Side-chain replacements in a minibinder against a universal stress protein

The target is a universal stress protein from Thermodesulfobacteriales, or possibly one domain of it: MGYKHILIPIDGSEVSFKAVERAIDLAKQYNAKITILYVIPKGGEFIDLFNLKSVRQAFEEEAHKYFEKARNITKAQNISAGFRLAEGKPWEKIIETVKNLHCDLIVMGSHGRGRIEKFLIGSCTKRVLSEAPCPVLVVKE

The starting design is a minibinder of 92 residues: MERRFRHGDLEIKLSAYNDEKTGNSRLTIEIYSRELGESVYELYLPRLISESDFERFYRELIEVLNRLPRSASPDEKERAIVFFALDFARRE

A model of the two together, with the target as the first chain:
């Protein structure tokens, strides 16, 4: 009858955690599962840096920190959430995860960690919007 | 496509834009109230929205708002609008 599984990509930005909070409201309404996804960037502009073990460890530590923050938000609302860590191009992994988990809604921020003005759509978000097999709710600040 | 209306202290603008090249659409909901200020919701769909479906969404949203208690706060009305838009996105 309603949405059953919501995917929330995060990247550490404030708007990505606002997307988590919005998705919790929706999950309560629809009794939906939520999955929070963090993608460690790999390939493209990060390929040489990611091959360094110290750099990879830093990204993994950031992932843990962001998942802990998201977990605190979900615990405060008594909502159980799945957490997924992926490596690669963020937009590709978001689409892949949606398809593999059969998510029927994506809730994501309008921009990522980069210095993008709050009313502009980021490049990752633009690519997700063009490829998603399900509705995408874009959260703005 | 665009529709505007008022409901109590809320001013609401609904718009839909079809990208025929990608087959995708965007449903935009702008809500203004003195209490909450302006809220903008963008819902992207992997399909086009017909003019008749958009008109039905508009008419049915007004009915949803009219069924709310007169004591409903602007925040409660805003949540109802967003939930109805997501139900529309799922059905259409």
């Amino acid at each position: 009858m309603g949405y059953k599984h919501i995917l929330i990509p995060i990247d550490g930005s404030e708007v990505s955690f606002k997307a988590v909070e919005r998705a919790i409201d929706l999950a309560k309404q629809y009794n939906a599962k939520i999955t929070i996804l963090y993608v460690i960037p790999k390939g493209g502009e990060f390929i040489d840096l990611f091959n360094l073990k110290s750099v990879r460890q830093a990204f993994e530590e950031e992932a843990h920190k962001y998942f802990e923050k998201a977990r605190n938000i979900t615990k405060a609302q008594n909502i159980s959430a799945g957490f997924r860590l992926a490596e690669g191009k963020p937009w590709e992994k978001i689409i892949e995860t949606v398809k593999n988990l059969h998510c029927d809604l994506i809730v994501m921020g309008s921009h990522g960690r980069g210095r993008i003005e709050k009313f502009l759509i980021g490049s990752c978000t633009k690519r997700v919007l063009s490829e998603a097999p399900c509705p995408v709710l874009v959260v703005k600040e | 496509m665009e529709r505007r209306f008022r409901h109590g202290d809320l001013e609401i603008k609904l718009s839909a834009y079809n990208d025929e090249k990608t087959g995708n659409s965007r449903l935009t909901i702008e809500i203004y109230s003195r209490e909450l200020g302006e809220s903008v919701y963008e819902l992207y769909l992997p399909r086009l929205i017909s003019e008749s479906d958009f008109e039905r969404f508009y008419r049915e949203l007004i009915e949803v708002l009219n069924r709310l208690p007169r004591s409903a706060s602007p925040d409660e009305k805003e949540r109802a609008i967003v939930f109805f838009a997501l139900d529309f996105a799922r059905r259409e």

The site has two adjoining parts. In one, strand 4 of the binder pairs through backbone hydrogen bonds with the target strand running from Val136 to Val138. In the other, helix 2 of the binder lies against the target helix bearing Arg22, Asp25, Leu26, Gln29 and Tyr30, and reaches the target's Leu105 and N-terminus.

All structures and binding effects here are computed, and none comes from an experiment. Each step makes a replacement in the binder and compares the result with the baseline, the best design so far.

Step 1. How would you characterise the impact of Arg79Asn on the bound state?

Prediction: The bound state is strongly destabilised. Arg79, on binder helix 2, forms a salt bridge with target Asp25, although it also lies near the like charge of target Arg22. With asparagine, the binder cannot be placed reliably. The short, neutral side chain probably loses more by giving up the bridge than it gains by easing repulsion.

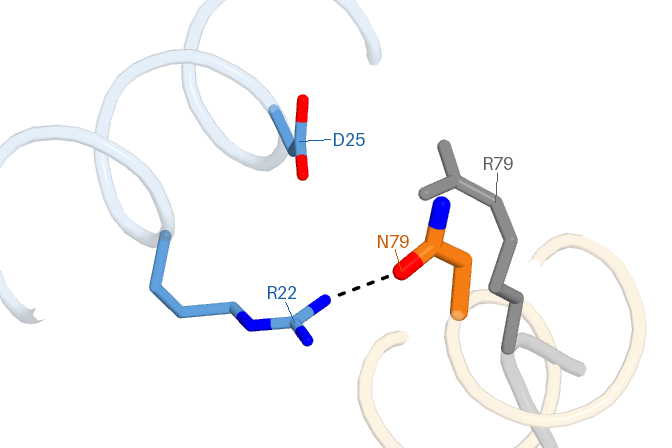
Arg79Asn beside target Arg22 and Asp25, with the old side chain in gray, the new one in orange and target residues in blue. Throughout, dashed lines are the polar contacts of just the one model drawn; the description keeps to bonds found in a majority of the models.

Step 2. Does Leu86Tyr make the binder–target association less stable?

Prediction: Yes, association becomes much less stable. Leu86, on binder helix 2, nestles among target Tyr3, Leu26 and Leu105, and its backbone hydrogen-bonds to Tyr3. The variant has no dependable binding position, suggesting that this hydrophobic pocket cannot take a large ring with a polar tip.

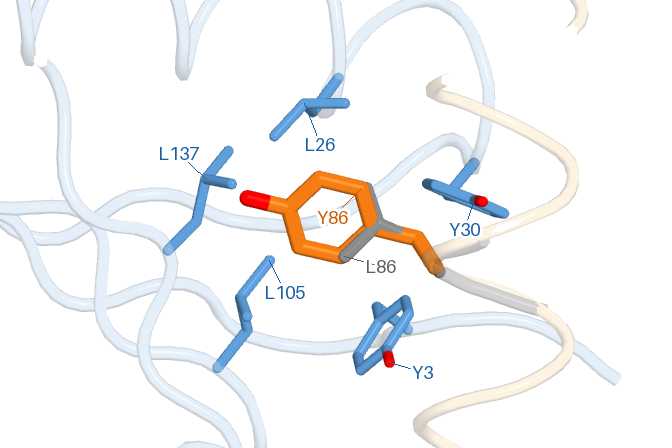
Leu86Tyr laid onto the earlier design's pose, among target Tyr3, Leu26, Tyr30, Leu105 and Leu137.

Step 3. Does binding to the target get worse or better with Val82Leu?

Prediction: Better, most likely. Val82, on binder helix 2, makes no consistent contact, whereas leucine reaches target Arg22, Leu26 and Leu137. Its extra length appears to fill a gap between the target's helix and strand. Binder Arg79 also settles against target Asp25 and is no longer close to Arg22. Val82Leu joins the baseline.

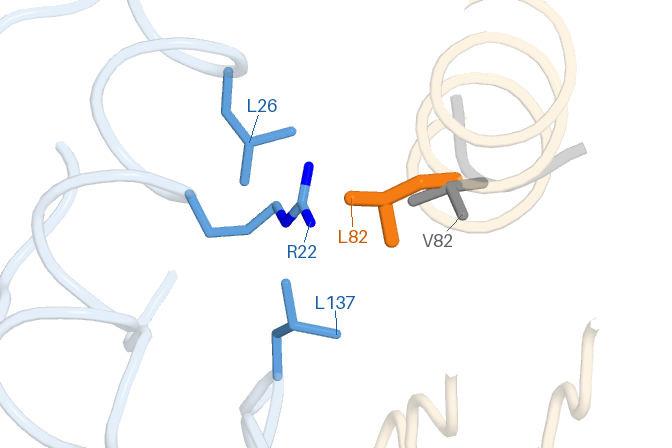
Val82Leu with target Arg22, Leu26 and Leu137.

Step 4. What is the impact of Leu86Phe on the bound state?

Prediction: The bound state is strongly destabilised. Leucine fits the pocket around target Tyr3, Leu26 and Leu105, but phenylalanine yields no convincing complex. Since it lacks tyrosine's hydroxyl and also fares badly, the bulk and shape of the ring are the likely problem for both.

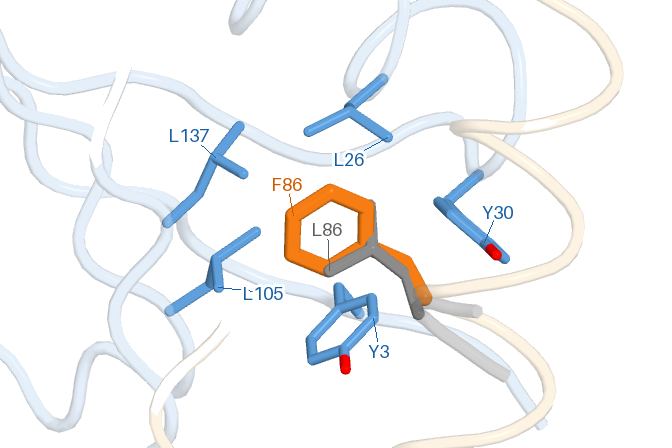
Leu86Phe among target Tyr3, Leu26, Tyr30, Leu105 and Leu137.

Step 5. Does Tyr44Met make the association less stable?

Prediction: Yes, far less stable. Tyr44, on binder strand 4, rests against target Leu129 and Val138 and shares backbone hydrogen bonding with Val136. Methionine keeps the pairing and the Leu129 contact but loses Val138. Elsewhere, binder Tyr41 leaves target Leu137, and binder Glu78 loses a salt bridge to target Arg22. A flexible side chain may support this strand less well.

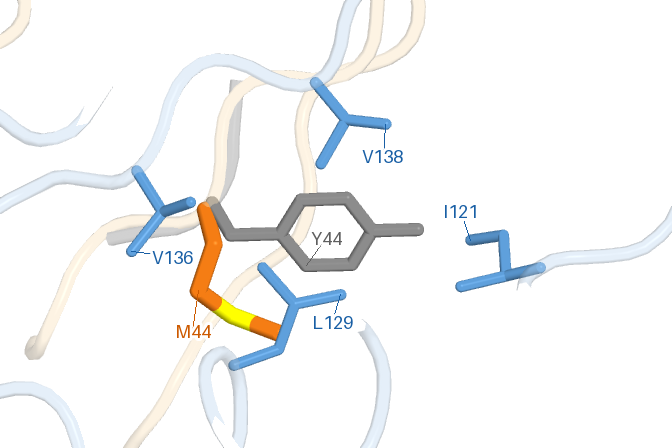
Tyr44Met with target Ile121, Leu129, Val136 and Val138.

Step 6. Is binding worse or better with the Leu43Asn variant?

Prediction: Much worse, most likely. Leu43, on binder strand 4, lies against target Leu137, and with asparagine the binder's placement becomes uncertain. Burying a polar amide without hydrogen-bond partners is costly, which may explain the loss.

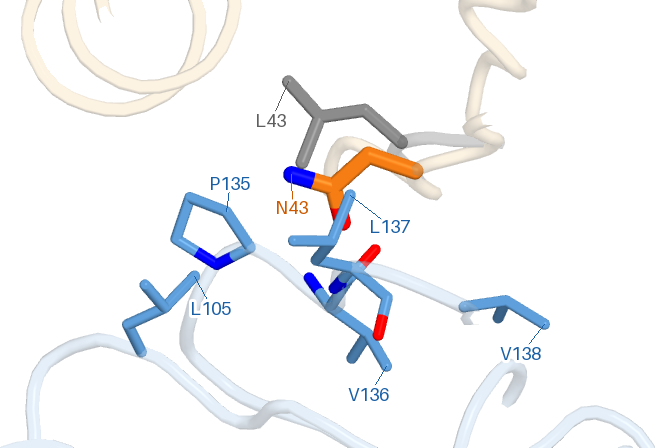
Leu43Asn laid onto the earlier design's pose, near target Leu105 and Pro135 to Val138.

Step 7. How does Leu43Phe affect the bound state?

Prediction: The bound state is destabilised. Like leucine, phenylalanine contacts target Leu137, but other contacts shift. Binder Phe83 trades target Asp25 for Tyr30, while binder Glu42 and Arg79 lose their packing against target Lys140 and Asp25, respectively. The larger ring seems to preserve the hydrophobic contact at the expense of the surrounding fit.

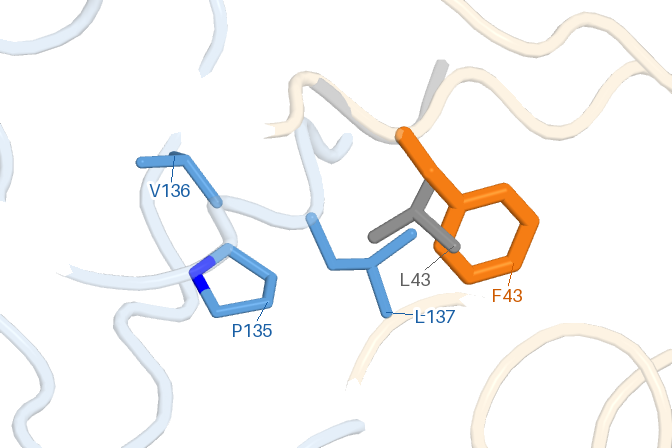
Leu43Phe beside target Pro135, Val136 and Leu137.

Step 8. Does Tyr41Glu make the association less stable?

Prediction: No, association becomes more stable. Tyr41, on binder strand 4, hydrogen-bonds to target Arg22 and leans on Arg22 and Leu137. Glutamate makes a salt bridge with Arg22 instead. Binder Asn24 gains hydrogen bonds to the backbone of target Leu129 and Ser130, and binder Pro46 reaches target Pro133. Meanwhile, binder Glu78 loses its bridge to Arg22, and binder Leu45 and Arg79 lose packing against target Pro135 and Asp25, respectively. The benefit may come from the new charge pair, the wider adjustment or both. Tyr41Glu is carried forward.

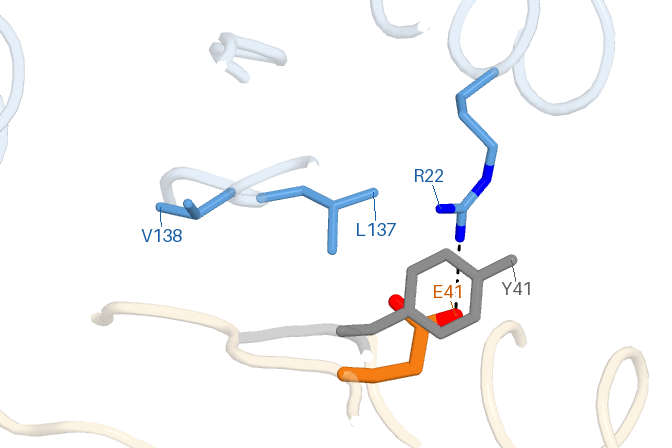
Tyr41Glu with target Arg22, Leu137 and Val138.

Step 9. Does binding get worse or better with Glu78Lys?

Prediction: Better, most likely. At this position on binder helix 2, neither glutamate nor lysine now holds a lasting contact with the target, so contacts do not explain the gain. Glu78Lys enters the baseline.

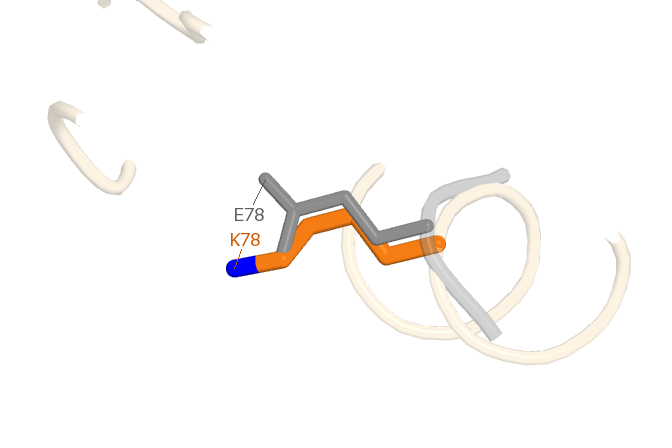
Glu78Lys, with no target residue close enough to be drawn.

Step 10. How would you characterise the impact of Tyr44Val on the bound state?

Prediction: The bound state is essentially unaltered, and the baseline keeps tyrosine. Valine retains the contact with target Leu129 and the backbone pairing with Val136, but loses Val138. Methionine does the same and fares far worse on an earlier baseline. One possible reason is that valine, like tyrosine, readily adopts a strand conformation.

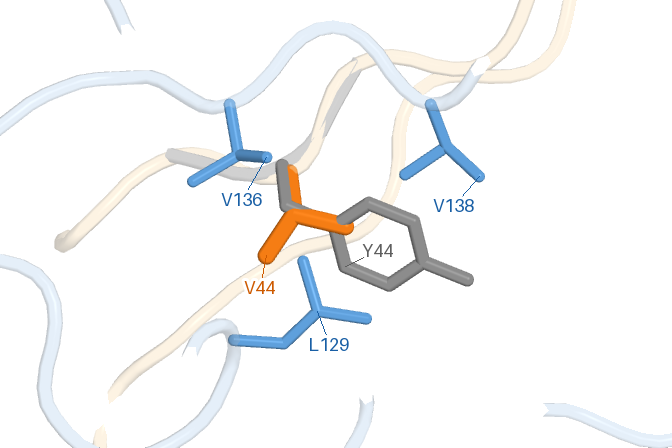
Tyr44Val with target Leu129, Val136 and Val138.

Step 11. Does Leu43Ser make the association less stable?

Prediction: Yes, much less stable. With small, polar serine in place of the leucine that covers target Leu137, no reliable bound arrangement emerges. Together with asparagine and phenylalanine, this points to a need for a hydrophobic side chain of moderate size.

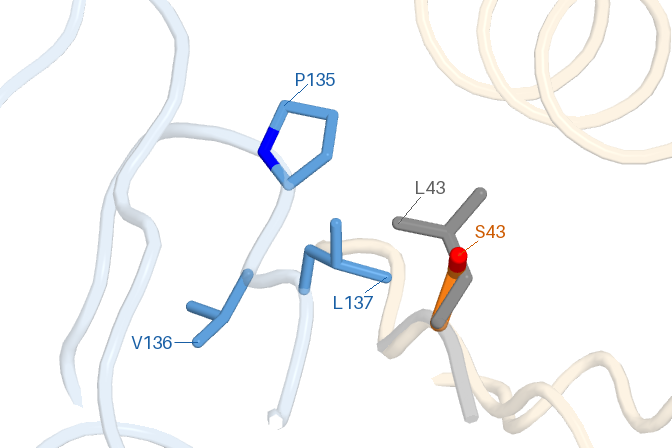
Leu43Ser beside target Pro135, Val136 and Leu137.

Step 12. Is binding worse or better with the Pro46Met variant?

Prediction: Worse, most likely. Pro46, in the binder loop after strand 4, sits against target Pro133, Cys134 and Pro135. Methionine keeps Cys134 and reaches target Ala132 but loses both prolines. The compact, rigid proline ring probably matches this target loop better and helps hold the binder's own loop in shape.

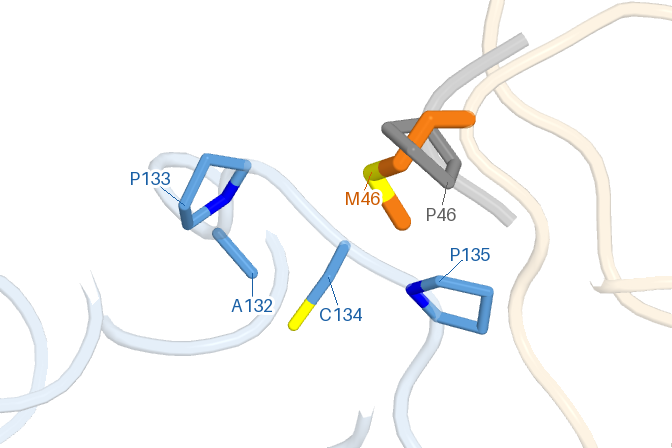
Pro46Met with target Ala132, Pro133, Cys134 and Pro135.

Step 13. What is the impact of Glu41Tyr on the bound state?

Prediction: The bound state is about as stable as before, and glutamate stays. The restored tyrosine only grazes target Arg22, so the salt bridge goes, but binder Leu82 gains packing against that arginine, which may compensate. Unlike in step 8, the binder now carries Lys78, so the advantage of Glu41 seems to depend on its surroundings.

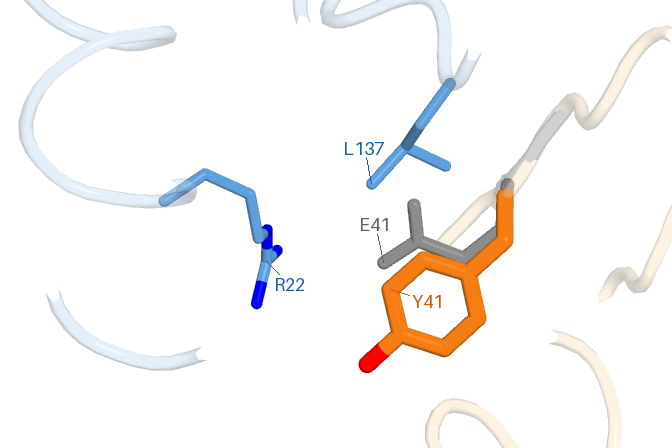
Glu41Tyr beside target Arg22 and Leu137.

Step 14. Does Asp87Trp make the association less stable?

Prediction: Yes, far less stable. Asp87, on binder helix 2, hydrogen-bonds to target Tyr30, whereas tryptophan merely brushes target Met1 and Tyr30. The binder also loses the salt bridge from Arg79 to target Asp25, the packing of Phe83 against target Leu26 and the hydrogen bond from Arg90 to the backbone of target Met1. The bulky ring may unseat much of the helix.

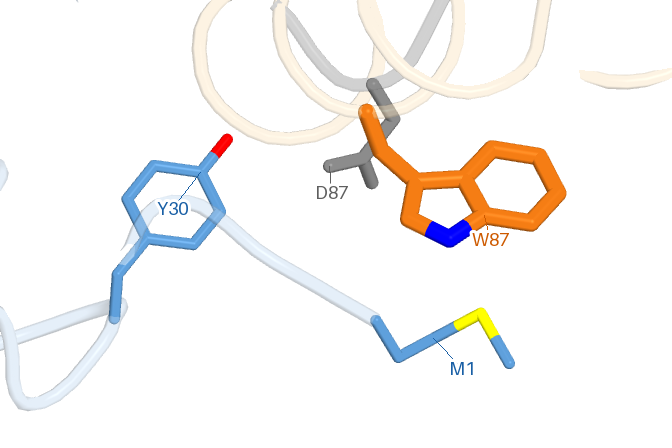
Asp87Trp with target Met1 and Tyr30.

Step 15. Does binding get worse or better with Arg90Asp?

Prediction: Worse, most likely. Arg90, near the end of binder helix 2, hydrogen-bonds to the backbone of target Met1 and lies along Gly2 and Tyr3. Aspartate keeps that packing, with hydrogen bonds now going to the Gly2 backbone and, from its own backbone, to Tyr3. These contacts do not clearly explain the decline, though the new negative charge may be unwelcome near target Asp104.

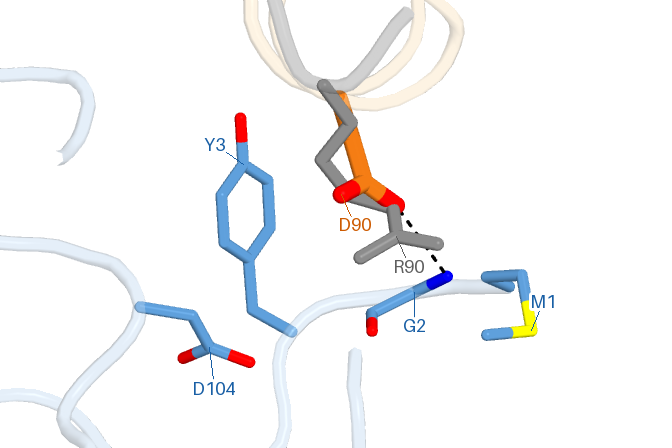
Arg90Asp with target Met1, Gly2, Tyr3 and Asp104.

Step 16. How does Ala89Lys affect the bound state?

Prediction: The bound state is strongly destabilised. Ala89, on binder helix 2, sets its methyl group against target Pro135. The lysine variant finds no well-defined position on the target, probably because this close approach leaves no room for a long, charged side chain.

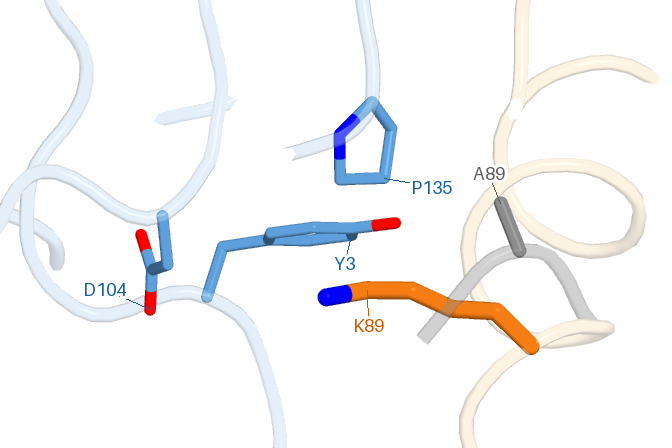
Ala89Lys near target Tyr3, Asp104 and Pro135.

Step 17. Does Tyr44Leu make the association less stable?

Prediction: Yes, association becomes less stable. Leucine keeps tyrosine's contacts with target Leu129 and Val138 and the backbone pairing with Val136, so contacts do not account for the result. Strand preference could fit the whole series, since tyrosine and valine favour strands more than leucine and methionine do.

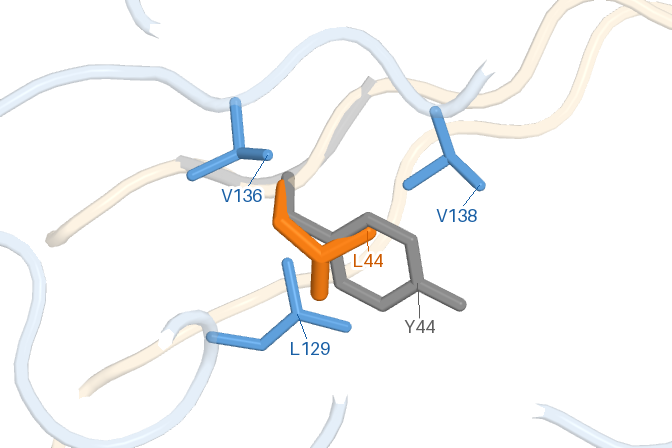
Tyr44Leu with target Leu129, Val136 and Val138.

Step 18. Is binding worse or better with the Leu82Phe variant?

Prediction: Most likely neither, and the baseline keeps leucine. In this baseline, binder Leu82 makes only light contact with target Arg22, Leu26 and Leu137. Phenylalanine sits more closely against them, so there appears to be room for a ring but no net reward for it.

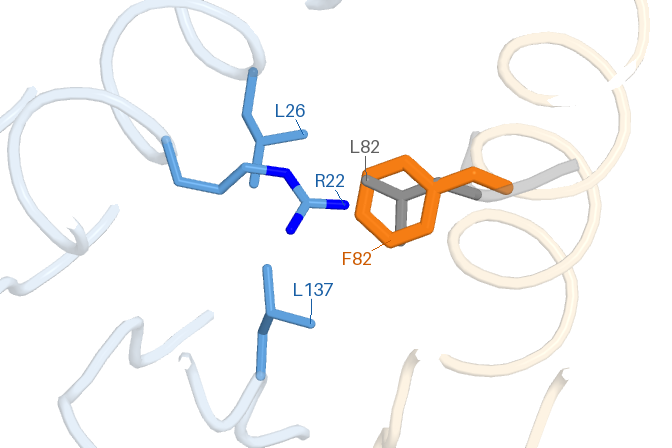
Leu82Phe with target Arg22, Leu26 and Leu137.

The best design overall carries Tyr41Glu + Glu78Lys + Val82Leu and is predicted to bind far better than the starting design, with a confidently modelled interface. Its sequence is: MERRFRHGDLEIKLSAYNDEKTGNSRLTIEIYSRELGESVEELYLPRLISESDFERFYRELIEVLNRLPRSASPDEKKRAILFFALDFARRE

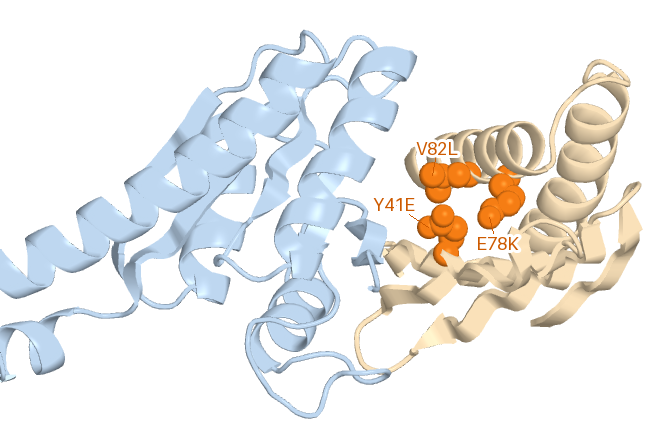
The whole final complex, with the target in pale blue, the binder in pale orange and the side chains that differ from the start as orange spheres.

Along the target strand, the predictions favour a binder that pairs its backbone at positions 42 and 44 with target Val138 and Val136. Binder position 43 does best with leucine against target Leu137, position 44 with a strand-forming tyrosine or valine against target Leu129, and position 46 with proline against the target loop. Glutamate at binder position 41 suits target Arg22, although tyrosine does about as well once binder Lys78 is present.

Along binder helix 2, they favour Arg79 opposite target Asp25, leucine or phenylalanine at 82 to reach target Leu26 and Leu137, and Leu86 in the pocket by target Tyr3. They also favour Asp87 for its hydrogen bond to target Tyr30, a small Ala89 against target Pro135 and Arg90 at the target's N-terminus. Lysine is preferred to glutamate at binder position 78, without a direct contact to explain it.

The binder changes expected to cost most are polar residues at 43, methionine at 44, asparagine at 79, aromatic rings at 86, tryptophan at 87 and lysine at 89. Added bulk is predicted to help at position 82, where the starting side chain falls short of the target, and is best avoided where the fit is already close.